Design review of a nanobody against an Actinomycetes glutaredoxin domain-containing protein

The target is a glutaredoxin domain-containing protein from Actinomycetes: MVAPRMRTVPVAIYGHRWCGITQLIRRALDRAGIGYDYVDLDEHPSVYSRLEALTSGRLRTPVVHIDGEWLMEPSLRQVQAVLARHGVRL

The starting nanobody, numbered sequentially like the target, is: EVQLQASGGGLVQAGGSLRLSCAASRSISSFLSMGWYRQAPGKQRELVASIAIGDIIKYPDSVKGRFAISRDNAENTVYLQMNSLKPEDTAVYYCNTVDANLEDFWGQGTQVTVSS

Predicted complex (target, then binder):
Amino acid sequence: MVAPRMRTVPVAIYGHRWCGITQLIRRALDRAGIGYDYVDLDEHPSVYSRLEALTSGRLRTPVVHIDGEWLMEPSLRQVQAVLARHGVRL
Amino acid sequence: EVQLQASGGGLVQAGGSLRLSCAASRSISSFLSMGWYRQAPGKQRELVASIAIGDIIKYPDSVKGRFAISRDNAENTVYLQMNSLKPEDTAVYYCNTVDANLEDFWGQGTQVTVSS
Repeated sequence: MVAPRMRTVPVAIYGHRWCGITQLIRRALDRAGIGYDYVDLDEHPSVYSRLEALTSGRLRTPVVHIDGEWLMEPSLRQVQAVLARHGVRL
Repeated sequence: EVQLQASGGGLVQAGGSLRLSCAASRSISSFLSMGWYRQAPGKQRELVASIAIGDIIKYPDSVKGRFAISRDNAENTVYLQMNSLKPEDTAVYYCNTVDANLEDFWGQGTQVTVSS
């Protein structure tokens, strides 16, 4: 078998290591073999500060970006639904 | 590389209404935030309305209740409905977006002039 180059939609997660929802989403993506970028907001305070400003202090984490769609504090089911619209199954 | 085209400005009498439009060259669902700012001569540019992820909307007190921001993802357009206009609303109005890389993009301004 050739080691294929895995091409999935761009996925980014902005969240905290202590957040159960964040880690649930990450584990689901890991199990499905789906690549994503993870931005730890506690290690990136300028990103965190900008997201807070843009949301008028009403930011709820995690924030998930999937191929041009933004989700704030999504459930795993919501993440699955968006991925499915972009041709990706969990 | 994001192009924003603002339109809908003009001259209107006090108490009148205008609707500004901002058409984007790519999908507006991809932006963290979209908004309208204004700048009157001799003043700093100020936020007028914004809509961010989670449909979080912000207005300063000076326009709250008179202005309404909305968006149409299918048309890649953000709107600003301005009602009960006052002479102090006279300014150049700019639309702005913030993308996934936290970069700001600005449209060309559109002049709004409210006569007394």

Every structure and effect described here comes from a prediction model, and none has been measured.

Per the model, L32R probably lowers affinity for the target sharply. In the starting design, Leu32 of CDR1 rests against the target's Leu51, Leu54 and Trp70. With arginine there, the model cannot place the binder reliably, plausibly because this hydrophobic patch offers a charge no partner.

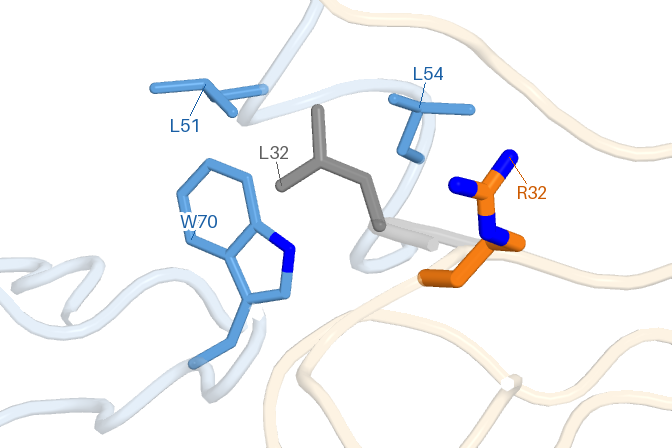
L32R on the earlier design's pose, with the old side chain gray, the new one orange and the target's Leu51, Leu54 and Trp70 blue. Throughout, dashed lines are the polar contacts of just the one model drawn; a bond that most other predictions lack is treated as absent in the text.

By the model's reckoning, the L32D variant is a much weaker binder than the starting design. Aspartate also leaves the pose uncertain. Since both charges fare badly, the likely problem is the cost of stripping water from a charged group to bury it here.

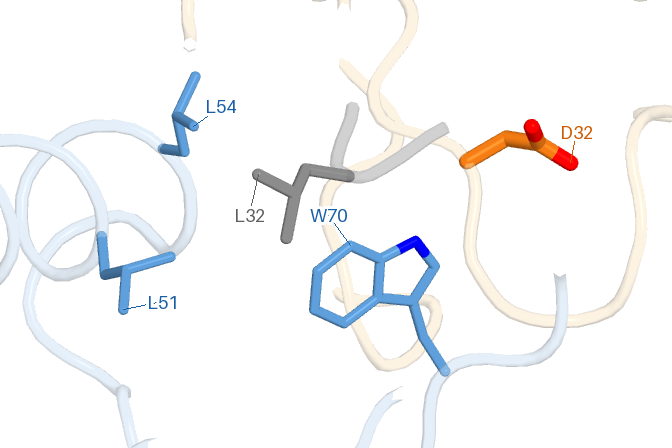
L32D on the earlier design's pose, beside the target's Leu51, Leu54 and Trp70.

If the binder takes on S29F, S30V and D104S, its predicted engagement with the target is severely impaired. Originally, Ser29 hydrogen-bonds to the backbone of the target's Gly68, the Ser30 backbone bonds to Trp70, and Asp104 in CDR3 forms a salt bridge with Arg50. All of these disappear as the binder shifts, leaving Phe29 against Arg50 and Val30 grazing Leu54. Losing polar anchors may free the pose, but no single substitution can be blamed.

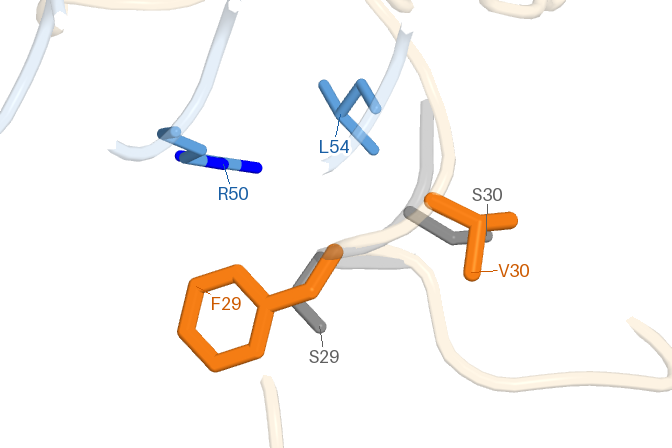
S29F and S30V near the target's Arg50 and Leu54, with the old binder laid onto the new pose.

The short version for V98T: better predicted binding. Threonine resembles valine in shape, with a hydroxyl replacing a methyl, and this CDR3 residue leans on the target's Leu54 either way. The contacts do not explain the gain. This variant becomes the working design.

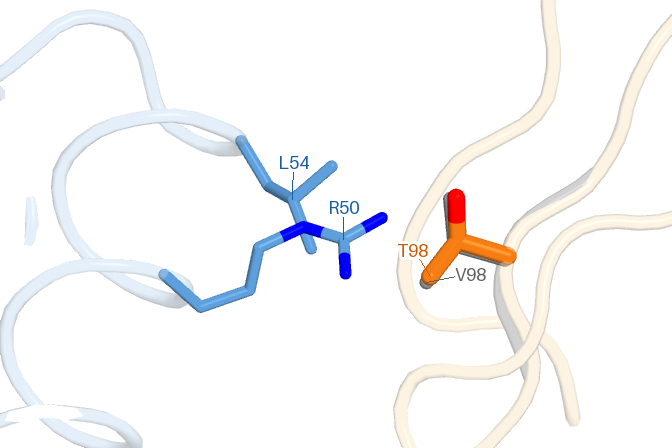
V98T beside the target's Arg50 and Leu54.

Per the model, S29T with L32F probably boosts affinity. Thr29 keeps the hydrogen bond to the target's Gly68 backbone, while Phe32 covers Leu51, Leu54 and Trp70 and also reaches Thr55. The binder's Ala100 now meets His65 and its Leu102 meets Leu51, although Ser33 leaves Leu54, and Ala52 and Ile53 ease off Thr55. A larger nonpolar side chain may fill the patch better, but L32F is not tested alone. Both substitutions carry forward.

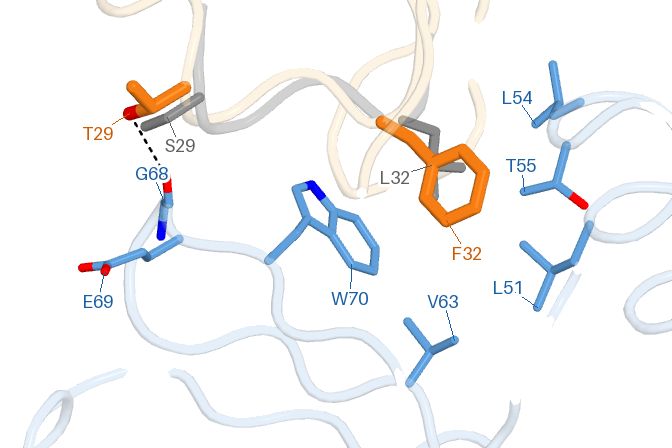
L32F and S29T among the target's Leu51, Leu54, Thr55, Val63, Gly68, Glu69 and Trp70.

By the model's reckoning, the variant with F32Y, T98V and D99I binds far more weakly than the working design. Tyr32 and Val98 keep their predecessors' partners, and residue 99 only brushes the target's Trp70 before and after. Elsewhere, despite some new packing, the binder loses backbone hydrogen bonds from Ser30 to Gly68 and from Ile57 to Arg58, and its Ile53 parts from Val63. The tyrosine hydroxyl may sit poorly in the hydrophobic patch, though this variant cannot separate the causes.

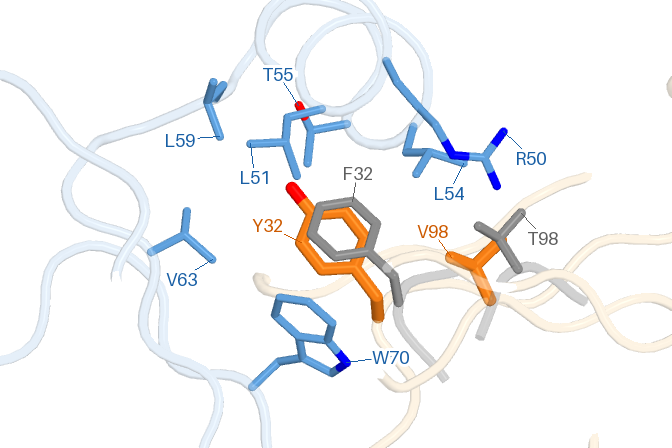
F32Y and T98V with the target's Arg50, Leu51, Leu54, Thr55, Leu59, Val63 and Trp70.

If the binder takes on T98V alone, its engagement is predicted to be enhanced, which points to F32Y or D99I for the preceding loss. Residue 98 still lies against the target's Leu54. Valine suits a leucine neighbor, yet threonine is favored in the earlier background, so the preference may depend on the CDR1 changes or reflect model variability. Val98 returns to the working design.

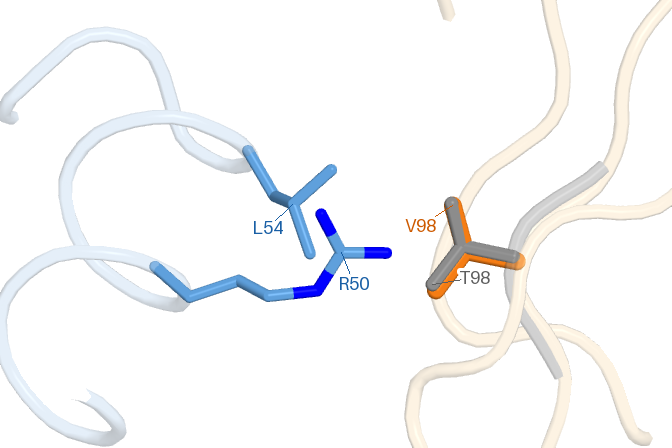
T98V beside the target's Arg50 and Leu54.

The short version for F31Y with I57F: worse predicted binding. Residue 31 only skims the target's Trp70 with either ring. In CDR2, Ile57 has a backbone hydrogen bond to Arg58, whereas Phe57 lacks it and merely grazes Ser56. The binder's Ile53 also leaves Val63, suggesting that the loop is displaced.

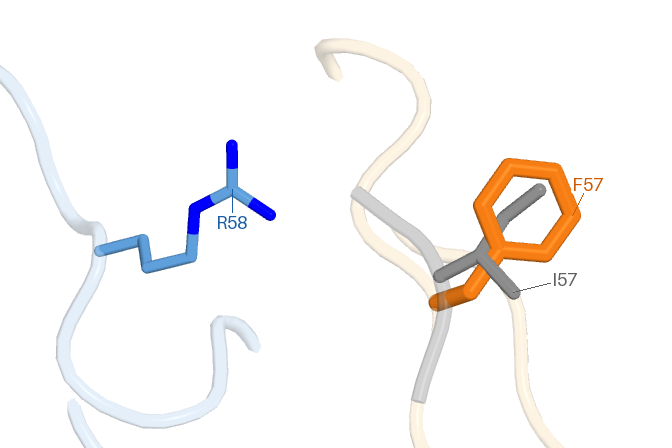
I57F next to the target's Arg58.

Per the model, I28L probably does not alter affinity. Neither side chain makes lasting contact with the target, so exchanging these isomers may matter little. A backbone hydrogen bond appears between the binder's Ala100 and the target's Tyr14 without evident benefit, and the working design keeps Ile28.

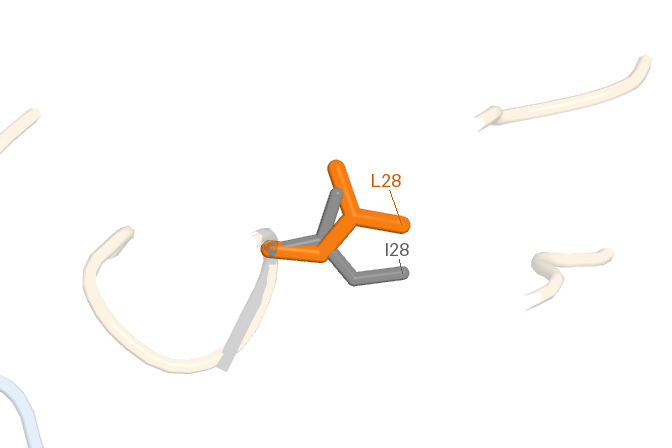
I28L, with no target residue close enough to draw.

By the model's reckoning, the variant with T29A, A52P and A100W is a far weaker binder. In the working design, Thr29 lightly touches the target's Gly68 and Trp70, Ala52 lightly touches Leu54 and Thr55, and Ala100 sits against His65. The variant has no dependable pose. Proline could distort CDR2, or tryptophan could overfill the space beside His65.

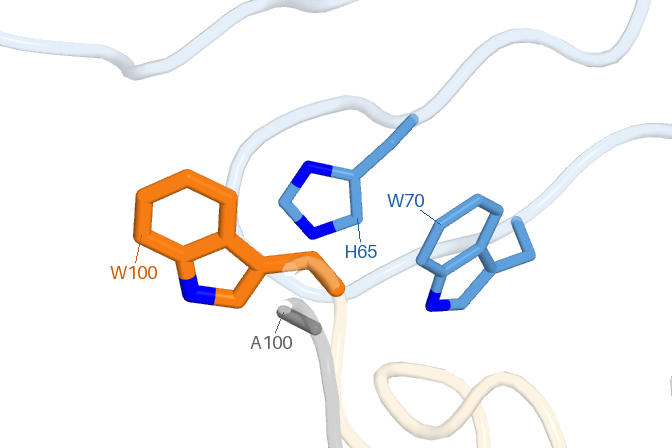
A100W near the target's His65 and Trp70.

If the binder takes on I28L, T29Q and K58N, the model expects enhanced engagement. Leu28 stays off the target, and Gln29 adds only a glancing contact with Glu69. Where Lys58 hardly reaches the target's Ser56, Asn58 nestles against it and forms a hydrogen bond, and the binder's Ala52 settles back onto Thr55. A short, neutral amide plausibly suits this loop better than a positive charge near the target's Arg58, although T29Q may contribute. All three substitutions enter the working design.

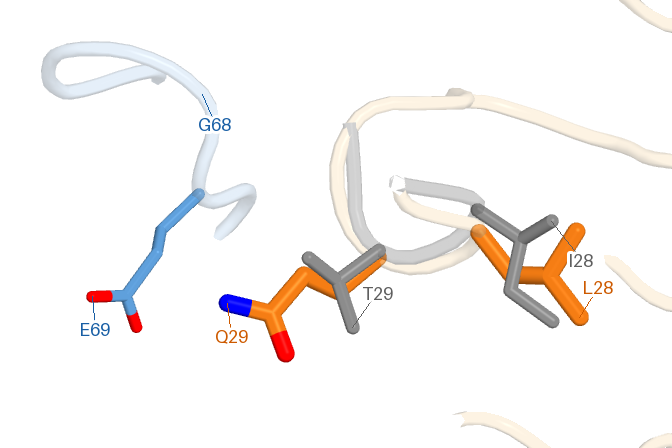
T29Q and I28L near the target's Gly68 and Glu69.

The short version for F32Y with A52V: weaker predicted binding. Tyr32 hydrogen-bonds to the backbone of the target's Leu51 but gives up Thr55, while Val52 adds Leu54 to alanine's contact with Thr55. The binder's Asn58 loses its packing against Ser56 and gains bonds to Arg58 and the Leu54 backbone. The new bonds may not repay the cost of burying a hydroxyl or accommodating extra bulk.

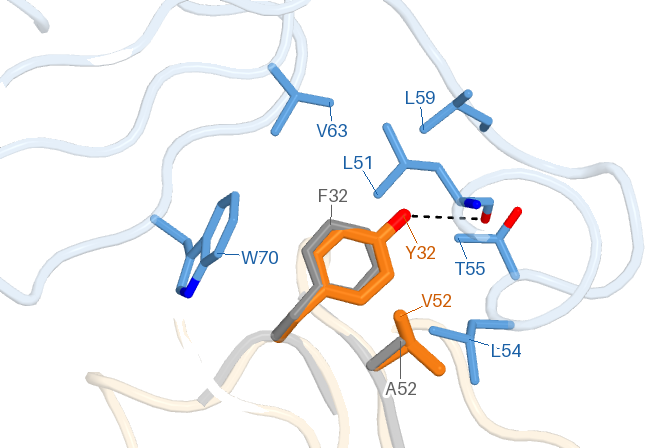
F32Y and A52V with the target's Leu51, Leu54, Thr55, Leu59, Val63 and Trp70.

Per the model, Q29L with I56Y probably lowers affinity greatly. Leu29 drops the faint contact with the target's Glu69. Tyr56 keeps isoleucine's partners, Thr55, Arg58 and Met72, and adds a hydrogen bond to Arg60, while the binder's Ala100 bonds to Tyr14. However, its Ile53 again loses Val63, perhaps because the bulky ring nudges CDR2 outward.

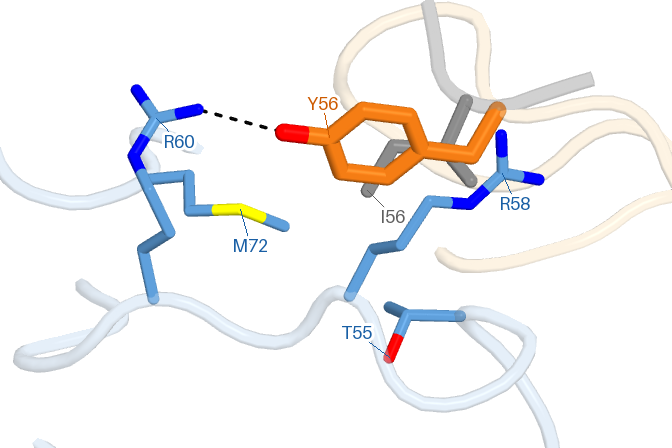
I56Y with the target's Thr55, Arg58, Arg60 and Met72.

By the model's reckoning, the S30L variant is a much weaker binder than the working design. Both residues lie against the target's Gly68 and make a backbone hydrogen bond to Trp70, so the contacts leave the loss unexplained. Serine's small size or its hydroxyl may help CDR1 hold its shape.

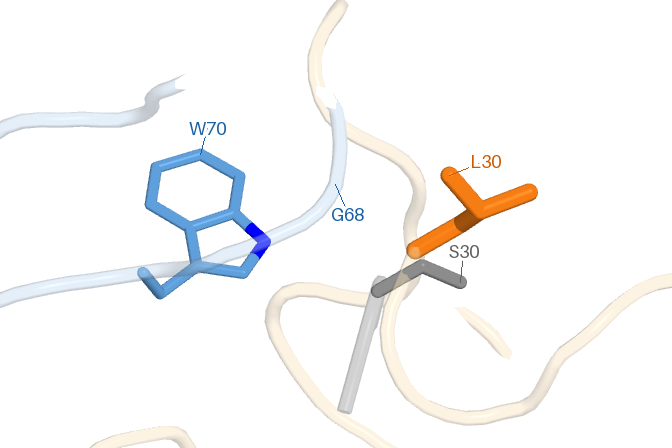
S30L beside the target's Gly68 and Trp70.

If the binder takes on Q29Y, I53W and I56H, its predicted engagement is badly impaired. Gln29 is peripheral, but Ile53 fits against the target's Val63, Trp70 and Met72, and Ile56 against Thr55, Arg58 and Met72. The model finds no convincing pose for the variant, possibly because rigid rings cannot occupy spaces that suit branched aliphatic side chains.

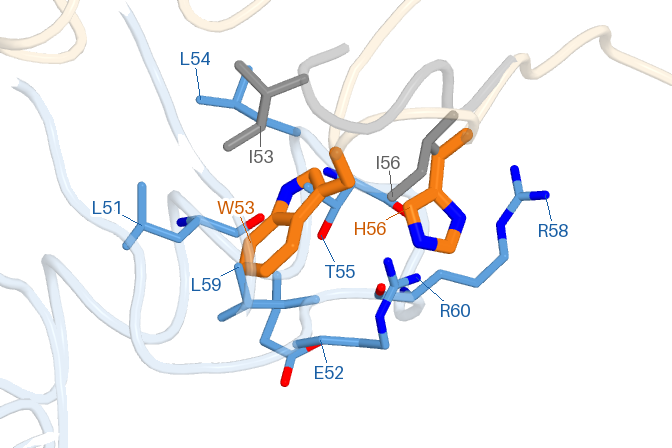
I53W and I56H on the earlier design's pose, near the target's Leu51, Leu54, Thr55, Arg58 and Arg60.

The short version for V98E: far worse predicted binding. Glu98 keeps contact with the target's Leu54 and gains a salt bridge to Arg50, and the binder's Ser30 gains a backbone bond to Gly68. Meanwhile, its Leu102 loses a backbone bond to Arg50 and its Ile53 leaves Val63. A carboxylate beside Leu54 may cost more than the salt bridge returns, especially with the binder's Asp104 already available to pair with Arg50.

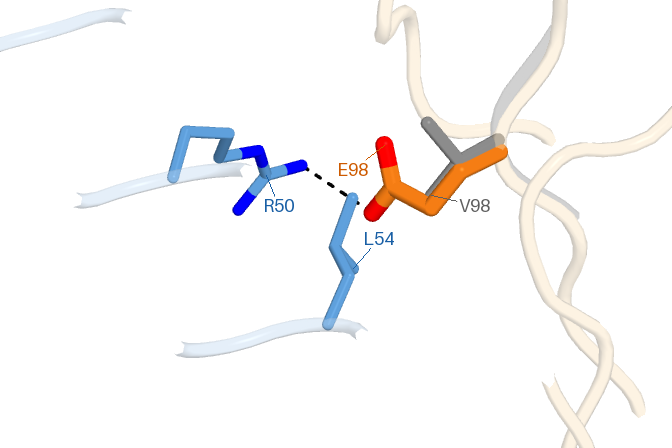
V98E beside the target's Arg50 and Leu54.

Per the model, I56F with L102W probably lowers affinity steeply. Ile56 normally lies against the target's Thr55, Arg58 and Met72, while Leu102 touches Leu51 and bonds to Arg50 through its backbone. With both enlarged, no trustworthy pose emerges. Crowding at either site is a plausible cause.

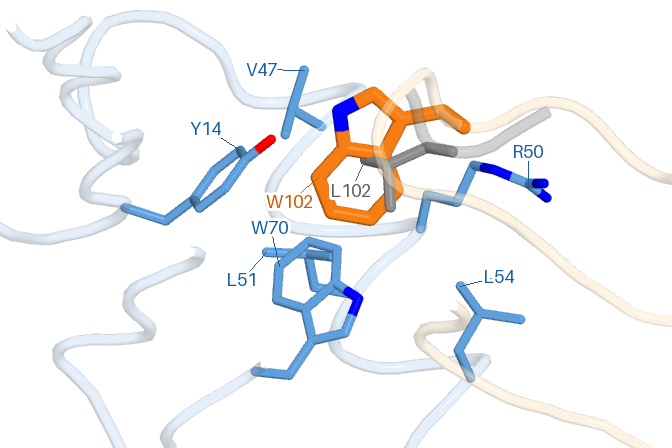
L102W on the earlier design's pose, among the target's Tyr14, Val47, Arg50, Leu51, Leu54 and Trp70.

The best design overall carries I28L, S29Q, L32F and K58N. It has a confidently modelled interface and is predicted to bind far better than the start.

Its sequence is: EVQLQASGGGLVQAGGSLRLSCAASRSLQSFFSMGWYRQAPGKQRELVASIAIGDIINYPDSVKGRFAISRDNAENTVYLQMNSLKPEDTAVYYCNTVDANLEDFWGQGTQVTVSS

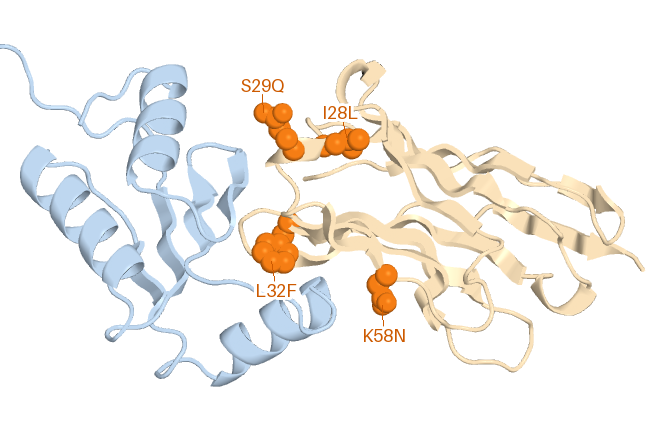
The final complex, with the target pale blue, the binder pale orange and the side chains that differ from the start as orange spheres.

The predictions favor a hydrophobic center on this target. Its Leu51, Leu54, Thr55 and Trp70 are best served by phenylalanine at binder position 32. Charges there fare very badly, and both variants containing Tyr32 lose ground, though each has other substitutions. The binder's Ile53 and Ile56 extend the packing toward Val63 and Met72, and Ile53 parts from Val63 in several weaker variants. Position 98 favors a small branched residue against Leu54, valine in the final background, and rejects glutamate.

Around that center, the predictions favor keeping the binder's Ser30 by Gly68 and Trp70, Asn58 at Ser56, the Ile57 backbone bond to Arg58, and Leu102 and Asp104 at Arg50. Position 28 accepts leucine or isoleucine. Avoid leucine at 30, and be wary of added bulk at 52, 53, 56, 57, 100 and 102, although that evidence comes only from combined substitutions. A new hydrogen bond or salt bridge is no assurance of better predicted binding when existing contacts are lost with it.